User: An aspartate on one helix of a bacterial four-helix bundle protein sits against a nanobody's CDR2 loop. What surrounds it?

The target is: MGEQIKSAKDLRVYKRAYDLSMEIFTISKTWPAEEKFSLTDQIRRSSRSVCANLREAWAKRRYEAHFVSKLTDADGETAETDTWLDYALDCGYIVADEHARLTEENRAVGSMLGSMLNNPQPFVIKKQ

The starting nanobody, numbered sequentially like the target, is: EVQLVESGGGLVQAGGSLRLSCVASGITFLSNPMAWYRQPPGNERDWVATIRRFSTSYADSVKGRFTVSRDNAKNTLYLQMNSLEPEDTATYYCWDPDRRIWGQGTLVTVSS

Reply: All structures and outcomes here are computed predictions about the interface, not measurements. That aspartate is target D19, flanked by K15 and Y18. Binder residues 52 to 55 gather around it, while CDR3 reaches target K29 and T30. Each design is compared with the parent sequence, the best so far.

User: Weaker or stronger: the binder with R52F, R53M and D98F?

Reply: Much weaker, as predicted. R52 and R53 contact target D19 and D98 forms a salt bridge with K29, but with these charges replaced by hydrophobic groups, no reliable pose emerges. No single substitution can be blamed.

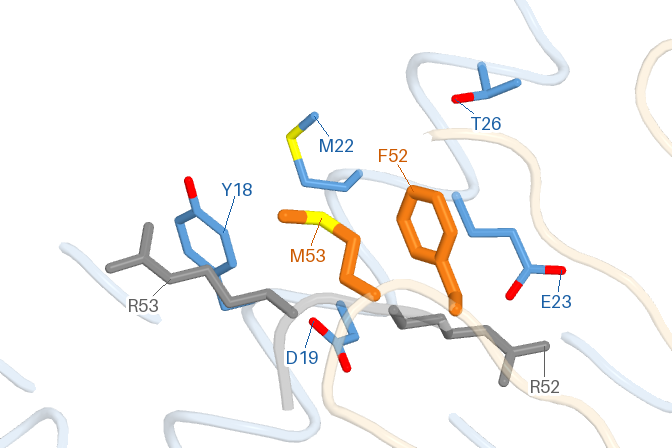
R52F and R53M near target Y18, D19 and E23, with old side chains gray, new ones orange and target residues blue. Throughout, dashed lines are the polar contacts of just the one model drawn; the description keeps to bonds found in a majority of the models.

User: Summarise the binding consequence of F54W.

Reply: Reduced binding is predicted. F54 lies against target K15, Y18 and D19. Tryptophan leaves the pose uncertain, perhaps because the larger ring fits poorly in this parent sequence.

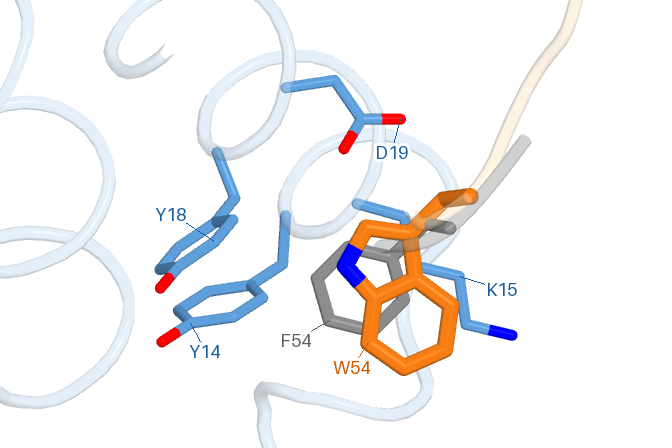
F54W beside target K15, Y18 and D19.

User: If we introduce F54K, should we expect improvement?

Reply: No, expect a steep decline. The model finds no settled pose. Lysine removes the flat ring and may bring positive charge too near target K15.

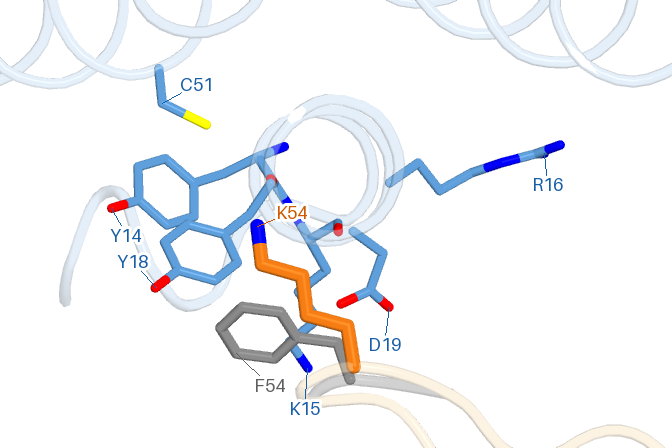
F54K overlaid on the parent's pose, near target K15, R16 and D19.

User: How's binding affected by N32F?

Reply: Hardly at all, in the prediction. N32 in CDR1 only grazes target Y18, M22 and T26, and phenylalanine merely brushes M22. A new hydrogen bond from the binder's D98 backbone to K29 brings no evident benefit, so N32 stays.

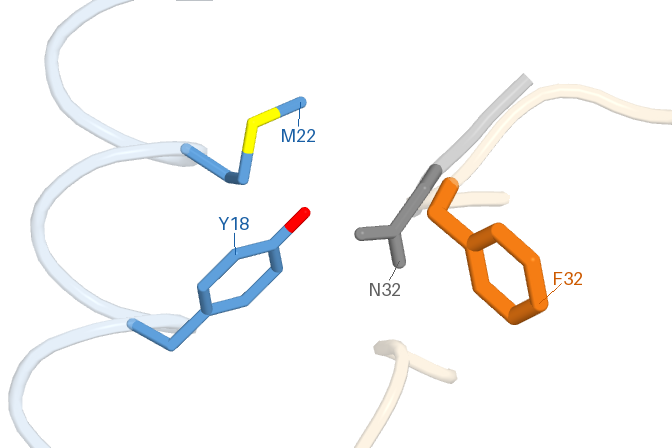
N32F near target Y18 and M22.

User: Weaker or stronger with N32P and R52P?

Reply: Predicted to be far weaker. R52's packing on target D19 gives way to an uncertain pose. Proline restricts the backbone, so either loop could be distorted.

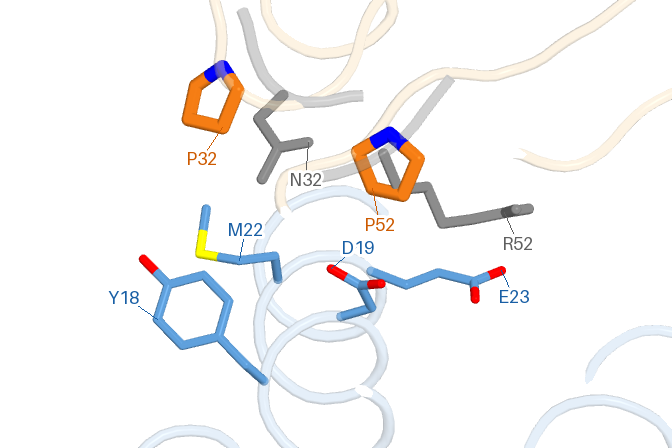
R52P and N32P near target Y18, D19 and M22.

User: What is the consequence of F54R?

Reply: Sharply reduced binding is predicted, without a dependable pose. Arginine could in principle pair with target D19, but like lysine it seems a poor replacement for a ring lying on K15 and Y18.

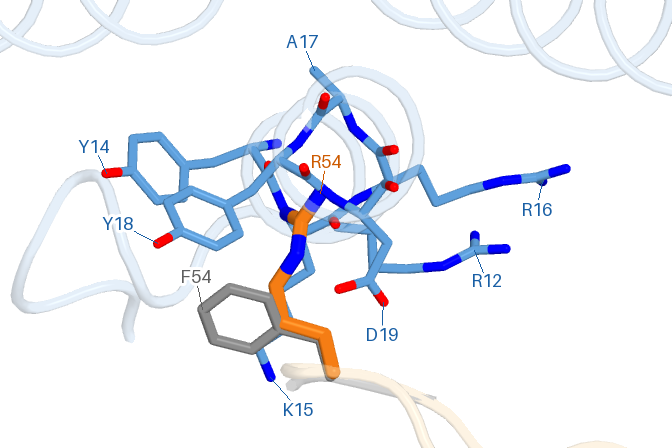
F54R overlaid on the parent's pose, near target K15, Y18 and D19.

User: Should we expect R53S to improve the binder?

Reply: No, expect a decline. Serine removes a like charge near target K9, yet the pose becomes doubtful. R53's long side chain rests on Y18, and that packing may outweigh the repulsion.

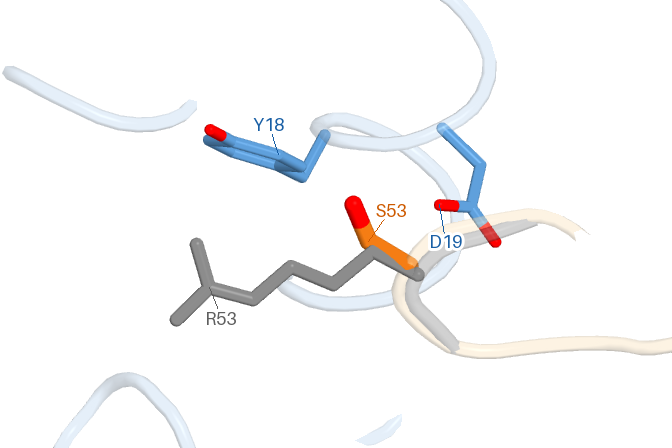
R53S beside target Y18 and D19.

User: How does D98W affect binding?

Reply: Very negatively, the model suggests. The salt bridge to target K29 is lost and no clear pose remains. Lost charge, added bulk or both could be responsible.

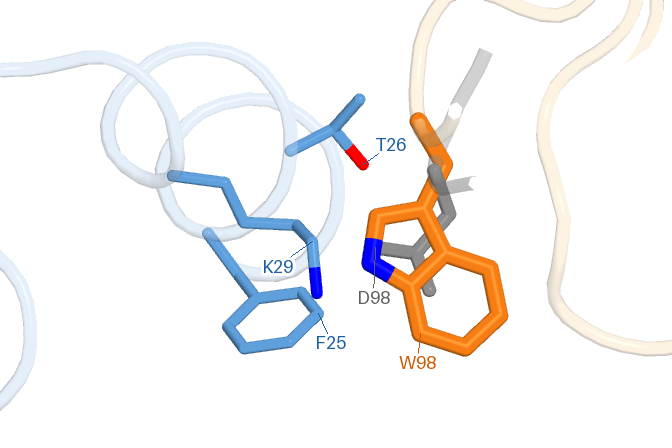
D98W near target F25, T26 and K29.

User: Weaker or stronger with N32I and R53S?

Reply: Much weaker in the prediction, with no trustworthy pose. R53S again removes the side chain resting on target Y18. It costs less alone, so the branched isoleucine probably adds harm, despite N32's faint contacts.

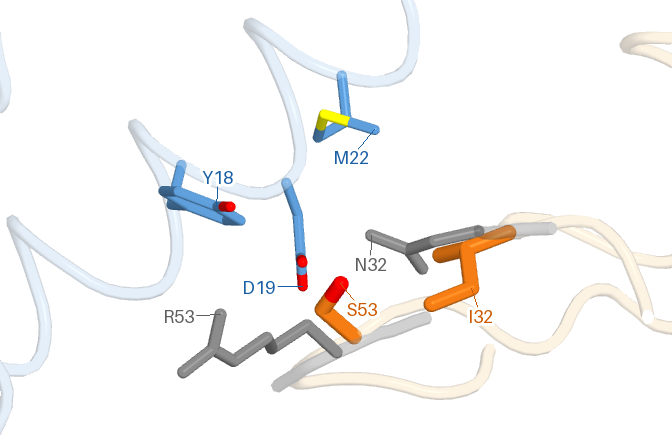
R53S and N32I near target Y18, D19 and M22.

User: Summarise the effect of F54P.

Reply: Greatly reduced binding is predicted, and the pose is unresolved. Proline lacks both the aromatic ring and the backbone NH, the likely donor in F54's hydrogen bond to target D19.

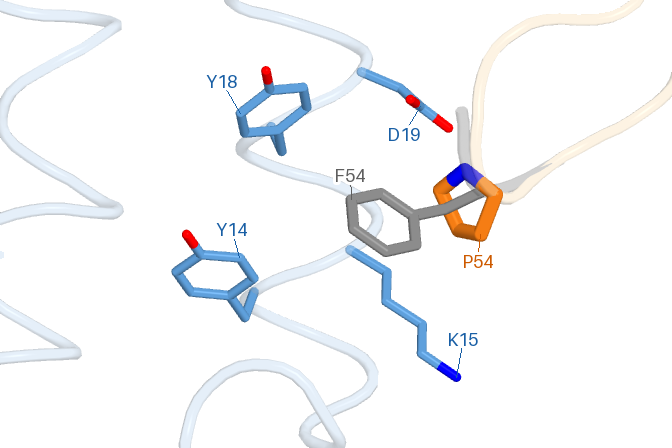
F54P overlaid on the parent's pose, near target K15, Y18 and D19.

User: Would N32E, P97I and R100W together improve it?

Reply: No, expect a large decline. N32 and P97 skim target T26, and R100 lies on T30. The variant cannot be placed reliably, so contacts don't reveal which substitution hurts.

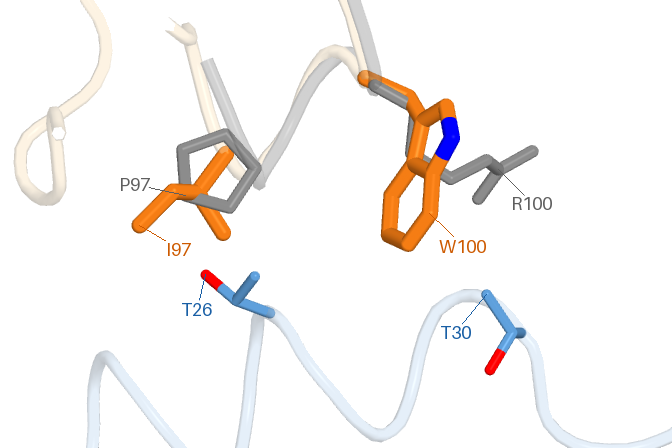
R100W and P97I overlaid on the parent's pose, near target T26 and T30.

User: How's binding affected by S55T?

Reply: Positively, by prediction. Threonine keeps serine's backbone and side-chain hydrogen bonds to target D19, so those contacts don't explain the gain. Its extra methyl may steady the loop. T55 joins the parent sequence.

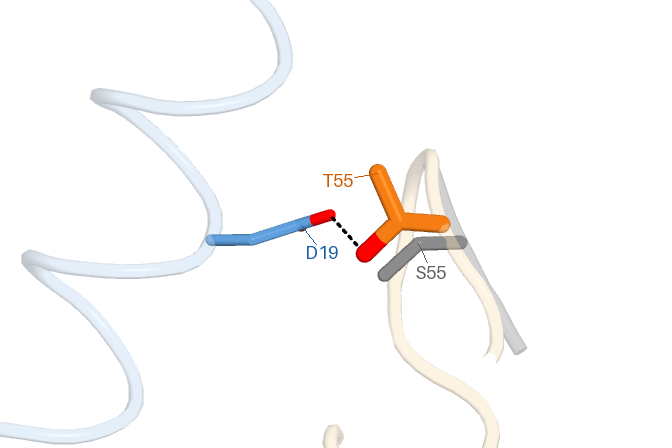
S55T beside target D19.

User: Weaker or stronger with F54L?

Reply: Far weaker, as modelled. F54 now covers target Y14 as well as K15, Y18 and D19, while leucine yields no stable placement. Hydrophobicity alone appears insufficient without a broad, flat ring.

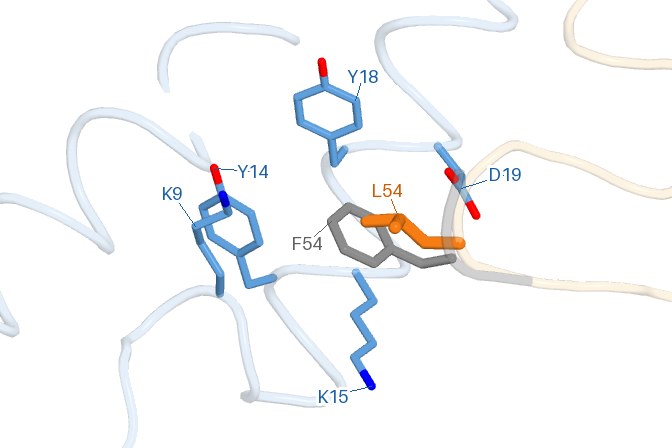
F54L near target Y14, K15, Y18 and D19.

User: Summarise the consequence of P33I with F54W.

Reply: Enhanced binding is predicted. P33 scarcely reaches target T26, whereas I33 packs against M22 and E23. W54 keeps the contacts with K15, Y18 and D19, though not Y14. Binder framework residue W47 also meets target R101, and T55 meets R16. Since F54W alone hurts the starting design, its value may depend on I33 or T55, or I33 may supply the gain. Both substitutions carry forward.

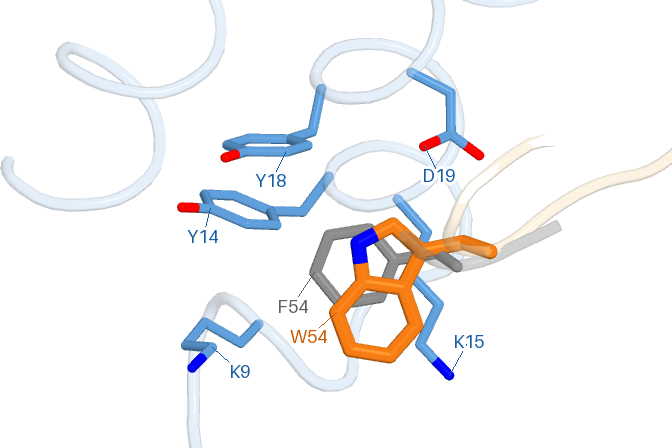
F54W near target Y14, K15, Y18 and D19.

User: If we introduce F29I, should we expect improvement?

Reply: No, expect no meaningful change. Neither side chain at this CDR1 position makes lasting contact with the target, and F29 stays.

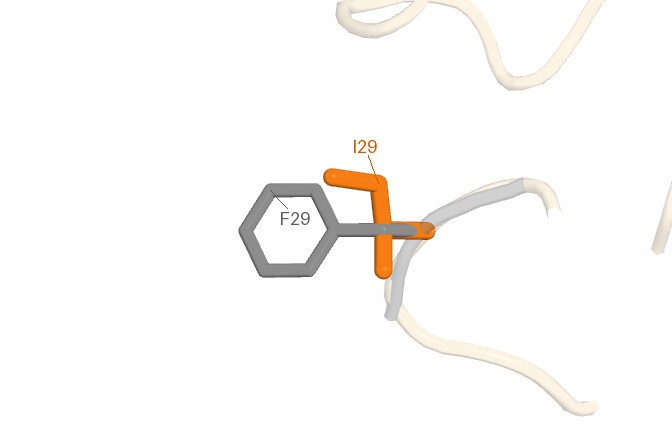
F29I, with no target residue near enough to draw.

User: How do S31N, P97L and D98N affect binding?

Reply: Positively, in the prediction. L97 extends proline's contact with target T26 to I27, a suitable partner for leucine. N98 trades the K29 salt bridge for packing on T26, while position 31 remains out of contact. Binder S57 gains a hydrogen bond to target E105, and R100 to T26's backbone.

Meanwhile, I33 leaves M22, R53 loses its backbone bond to D19 and its proximity to K9, and R52 nears the like-charged R16. Credit cannot be divided, and all three substitutions enter the parent sequence.

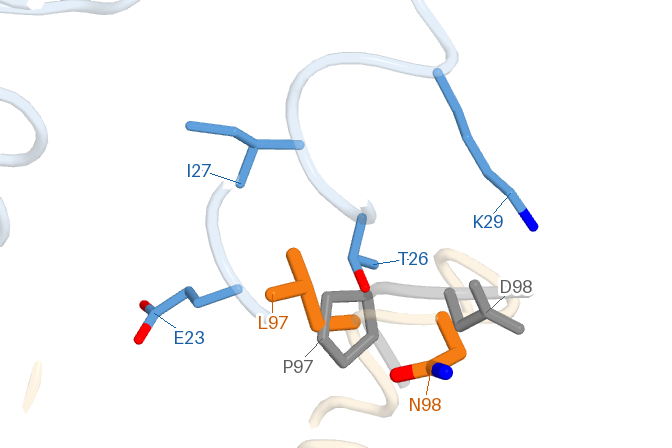
P97L and D98N near target T26, I27 and K29.

User: Weaker or stronger with F29I and R52L?

Reply: Weaker, as predicted. R52 now forms a salt bridge with target E23. Leucine touches D19 and E23 but cannot pair with their charges, and binder S57 loses its bond to E105. F29I is neutral in the previous parent sequence, so R52L is the likelier cause.

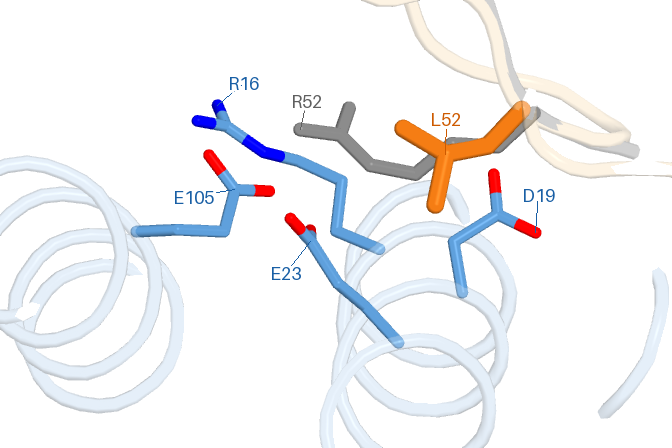
R52L near target R16, D19, E23 and E105.

User: Summarise the effect of R52K with T55G.

Reply: Strongly reduced binding is predicted. The shorter lysine still touches target D19 but misses E23. Glycine keeps the backbone bond to D19 while losing threonine's side-chain bond and packing on R16 and D19. Binder R53 regains its D19 bond, but the S57 bond to E105 and the R100 bond to I27's backbone disappear. Either substitution could drive the decline.

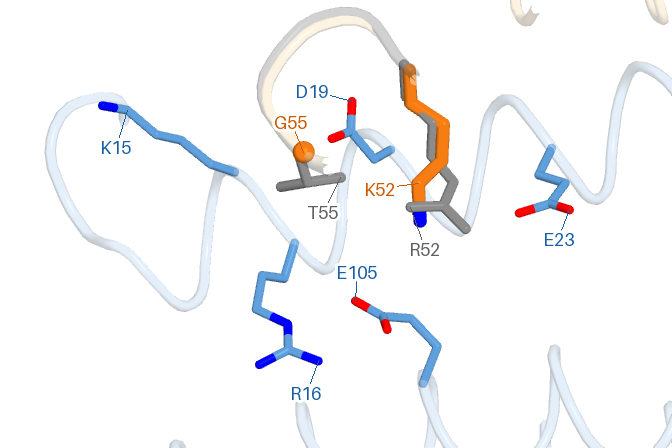
R52K and T55G near target R16, D19 and E23.

User: Should we expect T55S with N98L to improve the binder?

Reply: No, expect a decline. Serine retains the hydrogen bonds to target D19 but loses the packing on R16 and D19, consistent with the earlier preference for threonine. L98 adds contact with K29 to that with T26. Binder I33, R53 and R100 gain contacts with M22, D19 and T30 respectively, evidently without compensating. Neither substitution is isolated here.

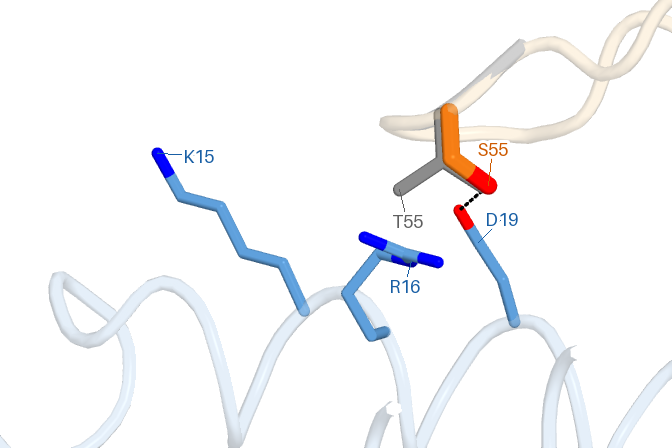
T55S near target K15, R16 and D19.

User: Which design comes out best?

Reply: The one carrying S31N, P33I, F54W, S55T, P97L and D98N. It has a confidently modelled interface and is predicted to bind far better than the start.

Its sequence is: EVQLVESGGGLVQAGGSLRLSCVASGITFLNNIMAWYRQPPGNERDWVATIRRWTTSYADSVKGRFTVSRDNAKNTLYLQMNSLEPEDTATYYCWDLNRRIWGQGTLVTVSS

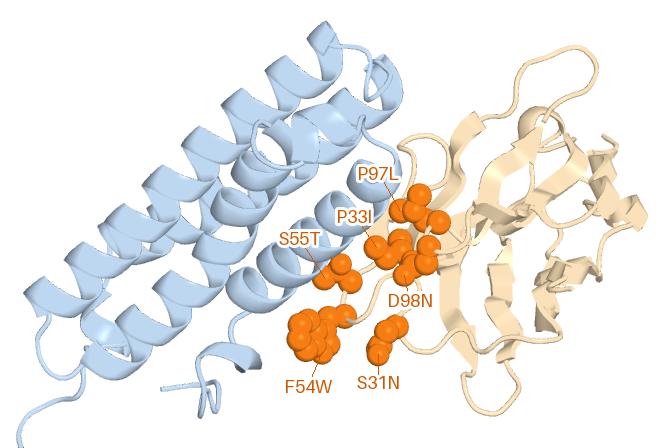
The final complex, with the target pale blue, the binder pale orange and side chains that differ from the start as orange spheres.

User: What does this target want from a binder?

Reply: The predictions favor a CDR2 built around target D19: an aromatic ring at binder position 54 lying on K15, threonine at 55 for hydrogen bonding and packing, and arginine at 52 reaching E23. Tryptophan at 54 is supported only alongside I33 and T55.

Along the helix, the best design sets hydrophobic I33 against target E23 and L97 against T26 and I27, with neutral N98 on T26 and R100 bonding to the backbone. The K29 salt bridge appears dispensable. Binder W47 and S57 extend the interface to target R101 and E105.

The predictions argue against charged, aliphatic or proline residues at 54, serine at 53 and tryptophan at 98. Every design that replaces R52 also fares worse, though always with other substitutions present.